Engineer: An aspartate sits at the edge of a hydrophobic patch on our target, TrbB, the thiol-disulfide isomerase involved in type-F conjugative pilin assembly. The design facing it is a 64-residue minibinder.

Target sequence: MDGLRLPESNTPPSPGLSEKTSPVWYPLSDGRRVDLQDWKLVLFMQSTCQYCRQFAPVLKSLSQQSGLSVFPVSLDGKGDVEFPDVLPATPDVMVEFFQSGVPVATPTTFLTNVNTMETWPLLQGAAEAGEVRKRLDDVFRMTLDRQAGKSLQAHSQE

Starting binder: MNLNLSKSEKIAAYREMTRKMFKIFRRIRSSSAEEDEGEEYSEEDLRILRRLNIRLFFWFLRNN

Structure prediction before any mutation:
């Protein structure tokens, strides 16, 4: 990324003009839907973890089928066959995701809104595709319910 | 110049950017300190740095 030079007197410049194009709709069991352009999966993993190796192909396949991108964060700095290119597990990232009380373990998967910076625990440990899809449905519905609750509080409509 | 980067190049750029942010922040703190004994960052400085690093992380997710 050649455009990330920081100004000396300011916070980092706003990220590039990420244009939100046509939505990528993901239907939920209750008839609602979410736009996957707002959401990414963050997978905490390490190369020496057997459950990570077991889970990686499950999550990779789900990502390819749904369009929900997966960003692996590696505690040992190394990738695996399914996720060779990994992000570093810096202390700040670890605090951001695990300070809420989720045990630090691998694999651990979070669902994140990249526009609000909200993080939602999705899974701890390896799981089969059906369980991952059920958790996604559950958590996405929770995110929508929270949004609806905030809108009702902000707008005192009786 | 072609600015299309591979995923590994984008990750390397991200790592370099986080390192540069740390250096810049330390330099700003040093210019405001006249004489110190090798003191670490203040709590406020660390809070600011953490916020910048987290914003960079989410920027990367949003743009990749």
């Amino acid at each position: 990324m050649d455009g990330l030079r920081l100004p000396e007197s300011n916070t980092p410049p706003s990220p590039g003009l990420s244009e939100k194009t046509s939505p990528v709709w993901y239907p939920l069991s209750d008839g609602r839907r979410v736009d996957l352009q707002d959401w990414k999966l963050v997978l905490f993993m390490q190369s020496t973890c057997q459950y990570c190796r077991q889970f990686a192909p499950v999550l990779k396949s789900l990502s390819q089928q749904s369009g929900l991108s997966v960003f692996p964060v590696s505690l040992d700095g190394k990738g695996d066959v399914e996720f060779p290119d990994v992000l570093p597990a810096t202390p700040d990232v670890m605090v951001e995701f695990f300070q809420s009380g989720v045990p630090v373990a691998t694999p651990t998967t979070f669902l994140t809104n990249v526009n609000t910076m909200e993080t939602w625990p999705l899974l701890q440990g390896a799981a089969e595709a059906g369980e991952v899809r059920k958790r996604l449905d559950d958590v996405f519905r929770m995110t929508l319910d929270r949004q609806a609750g905030k809108s009702l509080q902000a707008h005192s409509q009786e | 110049m072609n600015l299309n980067l591979s995923k590994s190049e984008k990750i390397a750029a991200y790592r370099e950017m986080t390192r540069k942010m740390f250096k810049i922040f330390r330099r700003i703190r040093s210019s405001s300190a006249e004489e110190d004994e090798g003191e670490e960052y203040s709590e406020e400085d660390l809070r600011i740095l953490r916020r910048l690093n987290i914003r960079l992380f989410f920027w990367f997710l949003r743009n990749n």

How do they meet?

Analyst: Every structure and outcome here is a computational prediction, and none has been measured. That aspartate is the target's D92, met by R50, N53 and I54 on the binder's second helix. Further along that helix, F57, F58, F60 and L61 cover the patch, which includes the target's F71, L87, V93, F97, V114 and M117. The binder's first helix lies along the target loop from D85 to P88. Each trial edits the best design so far, called the baseline.

Engineer: Trial 1 is K10V, in the binder's first helix. What happens?

Analyst: It ranks worse. Neither lysine nor valine makes a lasting contact there, but the binder shifts: its I11 leaves the target's D85, and its N53 loses a hydrogen bond to the target's D92. Valine is a poorer helix former, so the effect may be indirect. The edit is dropped.

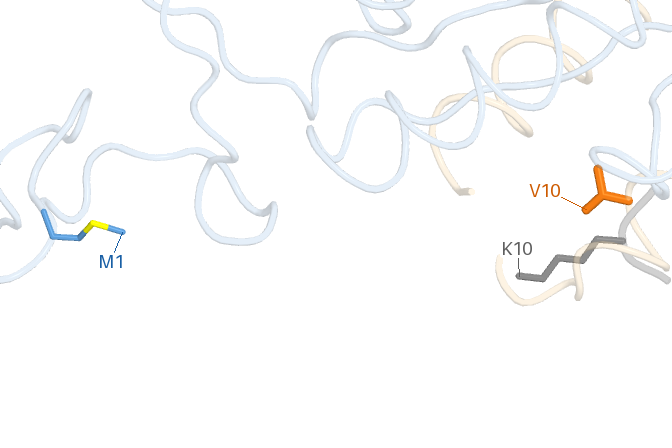
K10V near the target's M1, with the old side chain gray, the new one orange and target residues blue. These views use one predicted model apiece and draw its polar contacts as dashes; the description keeps to bonds found in a majority of the models.

Engineer: What about trial 2, K10Y with F58L?

Analyst: Predicted binding is far weaker, and the baseline stays. The binder's F58 rests against the target's M117, and leucine may fill that space less well. However, the variant cannot be placed reliably on the target, and neither edit can be blamed alone.

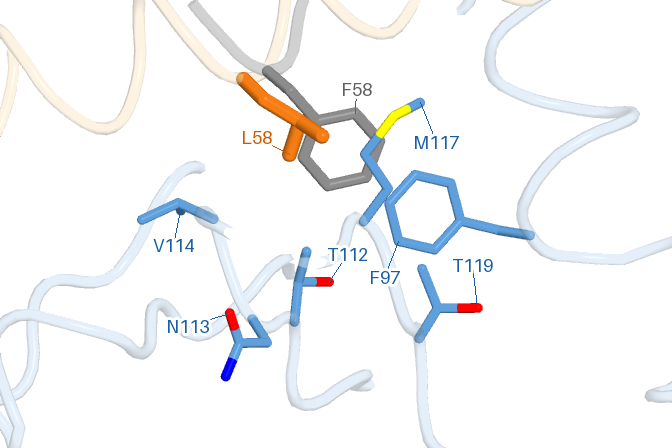
F58L among the target's F97, T112, V114 and M117.

Engineer: Trial 3 shortens a first-helix side chain with I11V.

Analyst: That is predicted to be tolerated, with no gain to carry forward. Isoleucine lies against the target's D85, V86 and L87, whereas valine only grazes D85 and V86. The binder's R62 also loses its hydrogen bond to the backbone of the target's V114, so these contacts appear to have some slack.

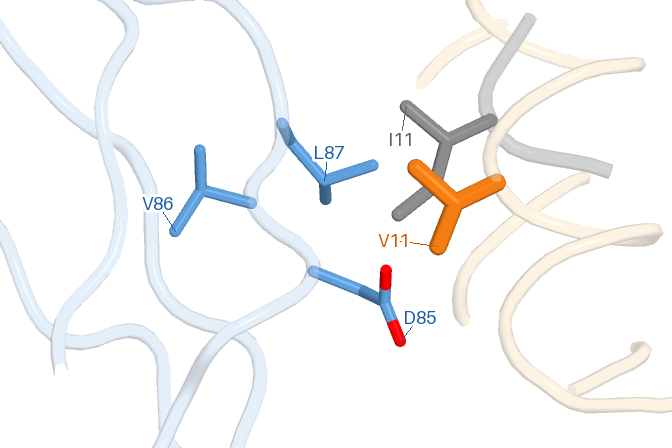
I11V beside the target's D85, V86 and L87.

Engineer: How do L61Q and N64W, at the binder's C-terminal end, fare in trial 4?

Analyst: They rank about level with the baseline and are not kept. Glutamine retains leucine's contacts with the target's F71 and V114, and trades a backbone hydrogen bond with K40 for a bond to T112. Tryptophan extends beyond the target's F71 to D85 and V86. Other contacts rearrange, with the binder's F60 leaving the target's F71, for example, so gains and losses may cancel.

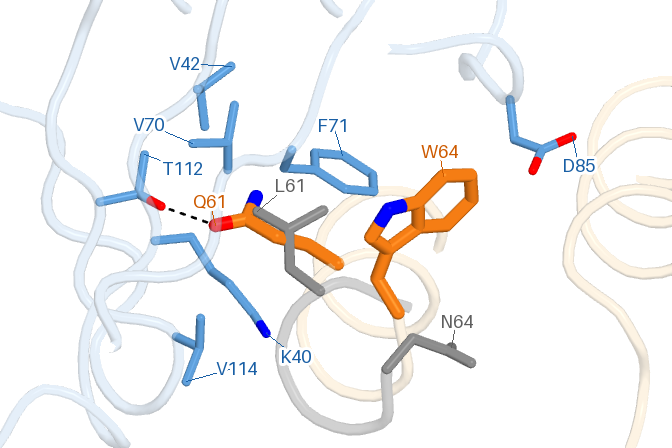
L61Q and N64W with the target's K40, F71, D85, T112 and V114.

Engineer: Trial 5 combines S8D, L52Y and F58Y.

Analyst: The set is expected to hurt badly and is discarded. In the baseline, the binder's S8 skims the target's D85, L52 has no regular partner, and F58 meets the target's M117. A new aspartate could repel D85, or a hydroxyl at 58 could be costly to bury. Without a dependable bound structure, both are guesses.

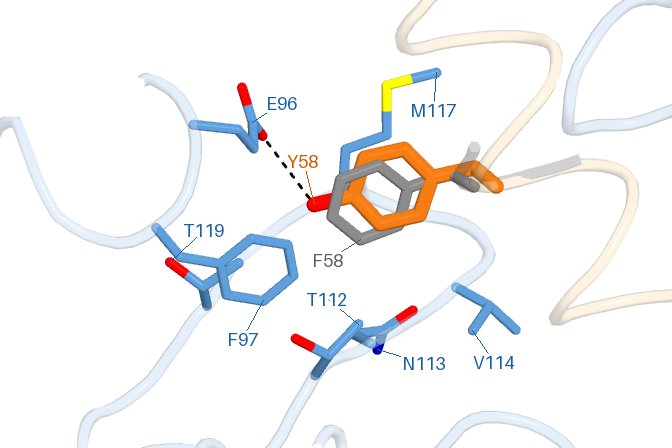
F58Y near the target's E96, F97, V114 and M117.

Engineer: And trial 6, with L49F, F60L and L61F in the second helix?

Analyst: Predicted affinity is much lower, so none is retained. The binder's L49 has no consistent contact, but F60 covers the target's F71 and L87, and L61 meets the target's K40, F71 and V114. Exchanging the ring and the leucine preserves hydrophobicity, which suggests that shape matters, though the placement is uncertain and no edit is isolated.

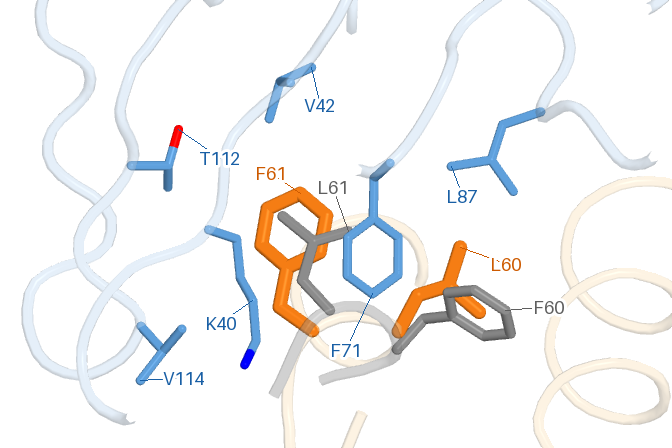
L61F and F60L with the target's K40, F71, L87 and V114.

Engineer: Trial 7 brings R50F, L52E and I54P to the same helix.

Analyst: It ranks far worse and is set aside, with no trustworthy binding position. Phenylalanine cannot reproduce R50's salt bridge to the target's D92. Proline tends to break helices, and it replaces an isoleucine lying against the target's D92, V93 and E96. Either could contribute, as could the new charge at 52.

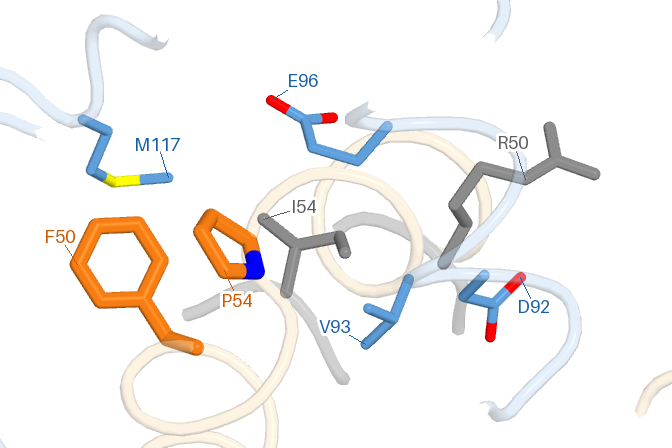
R50F and I54P, laid onto the earlier design's pose, by the target's D92, V93 and E96.

Engineer: What do the tryptophans of trial 8, I11W and A13W, do?

Analyst: Predicted binding is essentially unchanged, and so is the baseline. The binder's W11 keeps the loop contacts and reaches the target's F71, while W13 finds no steady partner. The backbone hydrogen bond between the binder's L61 and the target's K40 disappears. Position 11 seems to have room for bulk without clearly profiting from it.

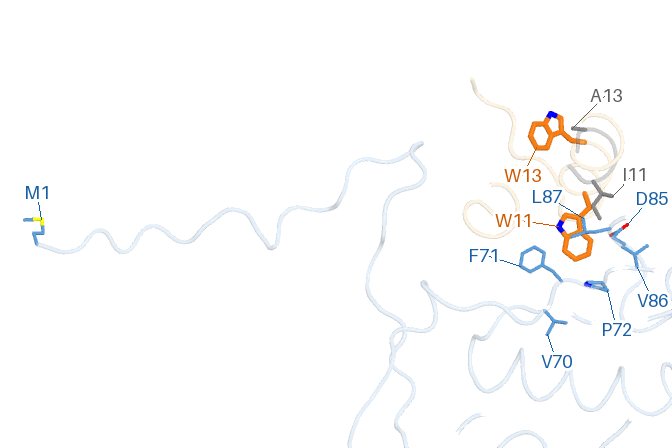
I11W and A13W with the target's F71, D85, V86 and L87.

Engineer: Trial 9 is R15S, in the first helix.

Analyst: It ranks about the same and is not adopted. Arginine leans on the target's P88, which serine scarcely reaches, so that contact probably contributes little.

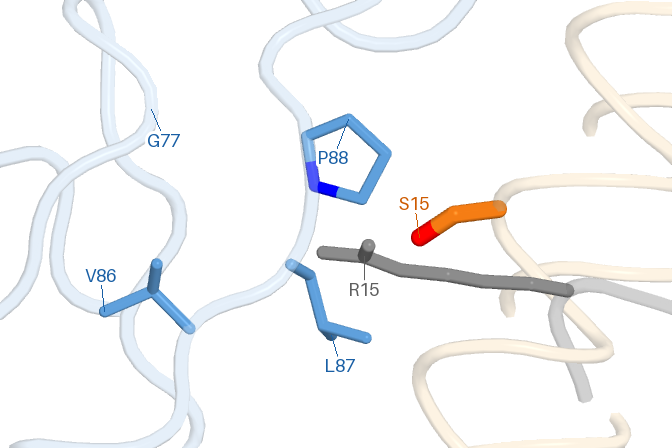
R15S near the target's V86, L87 and P88.

Engineer: Trial 10 removes a hydroxyl next door, with Y14F.

Analyst: The edit is predicted to be neutral, and tyrosine stays. Either ring sits against the target's L87 and P88, suggesting that the hydroxyl is dispensable. The binder's F57 loses touch with the target's V42, and R62's hydrogen bond lapses, at no evident cost.

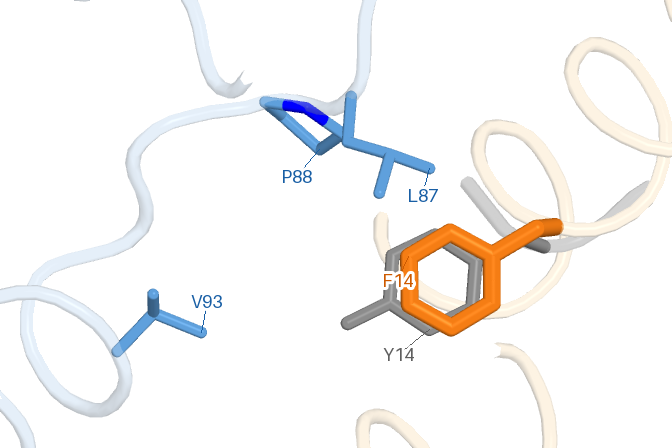
Y14F beside the target's L87, P88 and V93.

Engineer: Trial 11 adds a hydroxyl further along that helix, with F22Y.

Analyst: Predicted binding is stronger, and this becomes the baseline. Phenylalanine has no lasting contact, but tyrosine lies against the target's T90 and P91 and hydrogen-bonds to both the backbone and side chain of D92. Backbone amides near the start of a helix often lack partners, which may make this spot suit a hydroxyl. The gain comes despite the binder's L61 and R62 losing their hydrogen bonds.

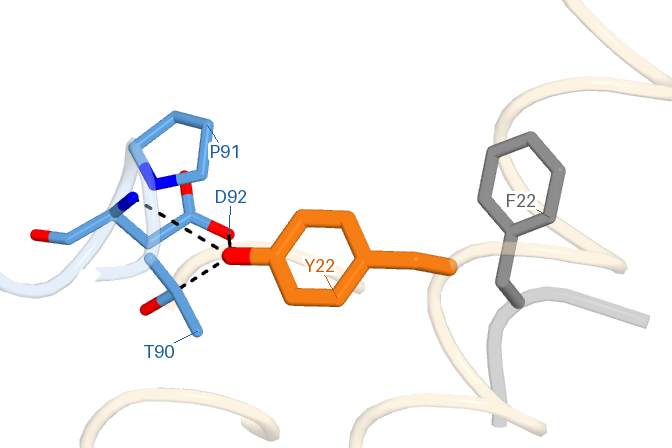
F22Y with the target's T90, P91 and D92.

Engineer: How does Y14M compare in trial 12?

Analyst: It ranks worse, so Y14 remains. Methionine still meets the target's L87 but misses P88. Since phenylalanine is tolerated in trial 10, the likely requirement is an aromatic ring, whose flat face fits well against proline.

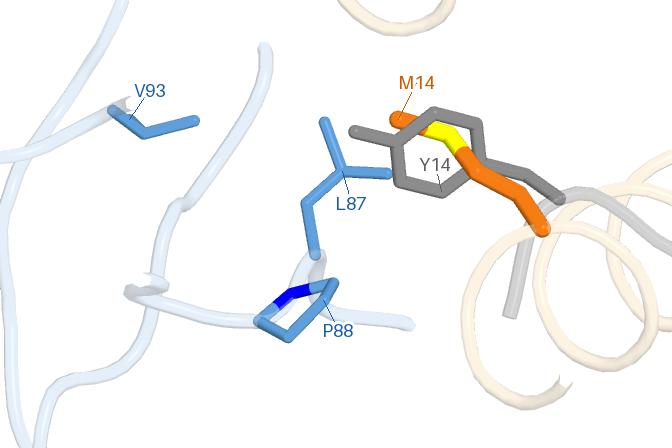
Y14M beside the target's L87, P88 and V93.

Engineer: Trial 13 pairs S8T with Y22L.

Analyst: Predicted affinity is lower, and both are dropped. Threonine gains a hydrogen bond to the target's D85, but leucine only brushes the target's T90 and gives up P91 and the bonds to D92. Given trial 11, losing tyrosine is the likelier cause, although S8T is not tested alone.

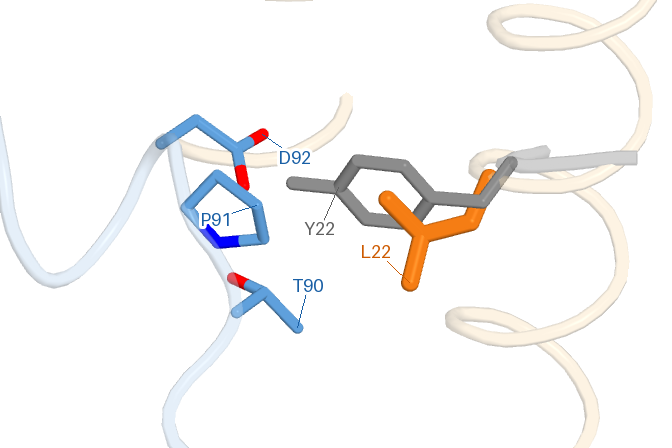
Y22L with the target's T90, P91 and D92.

Engineer: What comes of Y14F, R50Y and L61V in trial 14?

Analyst: They are predicted to be severely damaging, and the baseline holds. The binder's R50, which now touches the target's D92 and forms a salt bridge with E96, loses its charge. Valine offers less reach than L61 toward the target's F71 and V114. Y14F alone is tolerated earlier, so suspicion falls on the other edits, but no convincing complex emerges to settle it.

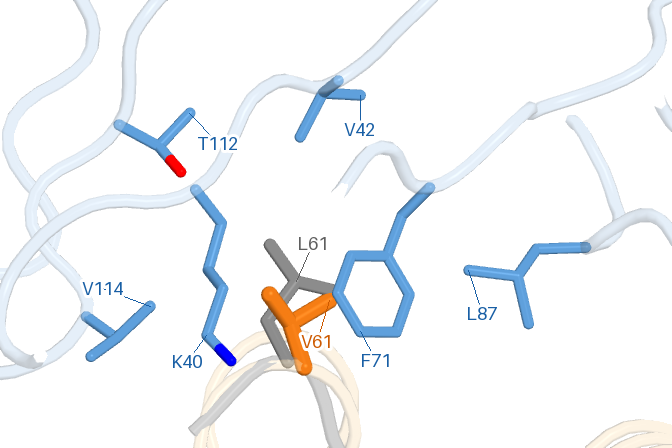
L61V among the target's K40, V42, F71 and V114.

Engineer: Trial 15 tries S8K and R15M.

Analyst: The ranking hardly moves, and neither is kept. Lysine, like serine, only skims the target's D85. Methionine stays against the target's P88 but lacks the hydrogen bond that arginine makes to the V86 backbone in this baseline. The binder's L61 regains its bond to the target's K40, while Y14 slips off the target's P88, so losing that contact may not fully explain trial 12.

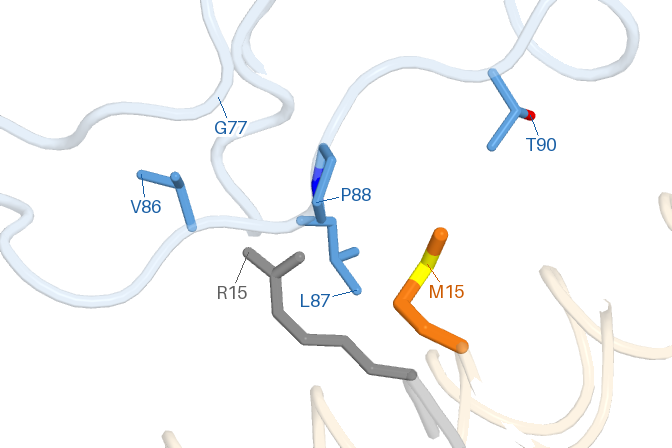
R15M near the target's V86, P88 and T90.

Engineer: And Y14H with F60A, in trial 16?

Analyst: Predicted binding is much weaker, so the pair is rejected. Both original rings rest on the target's L87, with the binder's Y14 also covering P88 and its F60 covering F71. A polar histidine and a small alanine plausibly leave that surface exposed, though the variant's position is unresolved and the effects cannot be separated.

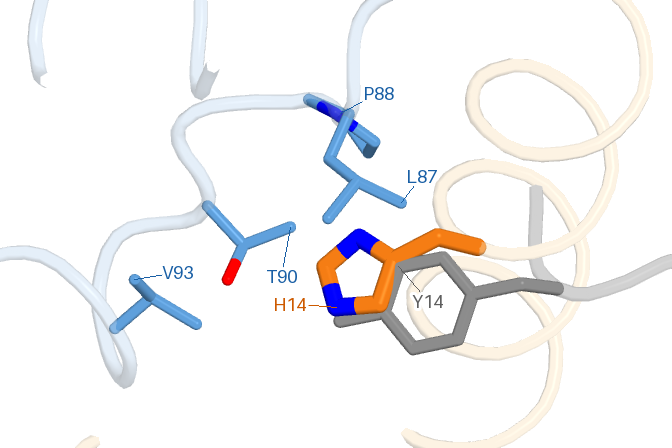
Y14H, laid onto the earlier design's pose, by the target's L87, P88 and T90.

Engineer: Trial 17 puts S8A, T18V and K20D in the first helix.

Analyst: Together they are expected to help, and all enter the baseline. Alanine grazes the target's D85 as serine does, valine loses threonine's faint contact with the target's P88, and position 20 has no regular partner either way. Elsewhere, the binder's F58 gains the target's V114, and its N64 leaves the target's F71. These contacts do not clearly explain the gain.

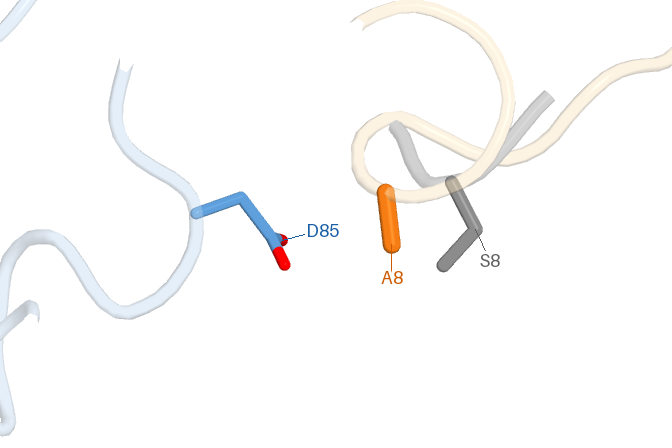
S8A near the target's D85, with the old binder laid onto the new pose.

Engineer: Trial 18 edits both helices, with I24D and N53V.

Analyst: It ranks better, and both edits are carried forward. Position 24 makes no steady contact before or after. Valine stays against the target's D92 but gives up asparagine's hydrogen bond. The binder shifts, bringing its R15 into a hydrogen bond with the target's V86 backbone and its Y22 against the target's T90. That repositioning may be the benefit, but neither edit can claim it alone.

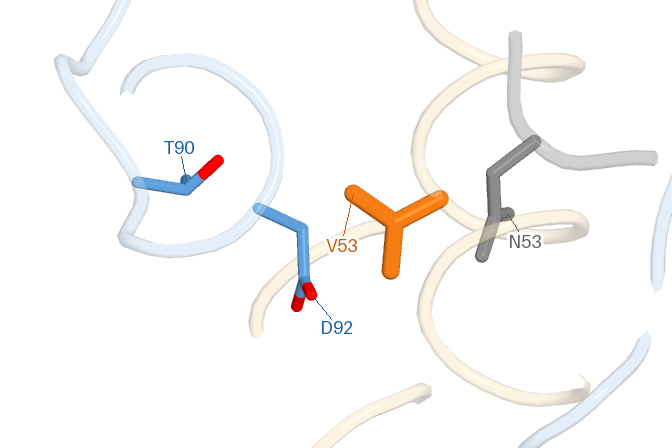
N53V beside the target's T90 and D92.

Engineer: Which design comes out best overall?

Analyst: The one from trial 18, carrying S8A, T18V, K20D, F22Y, I24D and N53V. It ranks far better than the start, and its interface is predicted with confidence.

Final binder: MNLNLSKAEKIAAYREMVRDMYKDFRRIRSSSAEEDEGEEYSEEDLRILRRLVIRLFFWFLRNN

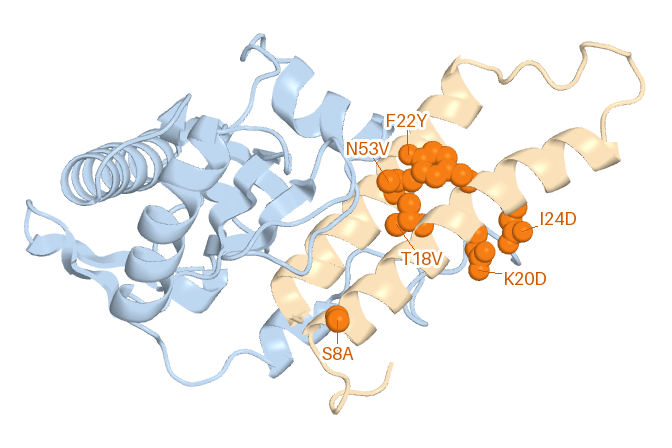
The whole final complex, with the target pale blue, the binder pale orange and side chains that differ from the start as orange spheres.

Engineer: So what does this target want from a binder?

Analyst: The predictions favor hydrophobic cover for the patch and polar partners for the target's D92. On the binder, that means a tyrosine at 22 to hydrogen-bond with the aspartate, the only gain traced to a single edit, and probably an arginine at 50 for a salt bridge. Position 14 favors tyrosine or phenylalanine against the target's L87 and P88.

The binder's I54, F57, F58, F60 and L61 form the hydrophobic face. F57 sits among the target's V42, V73, V93 and F97, though no trial tests it. Binder positions 11 and 15 are forgiving, 53 accepts valine alongside I24D, and 61 accepts glutamine alongside N64W.

The predictions argue against valine at 10 and methionine at 14. On the less direct evidence of combined edits, they also disfavor leucine at 22, removing the charge at 50, putting proline in the second helix, and replacing the phenylalanines at 58 and 60.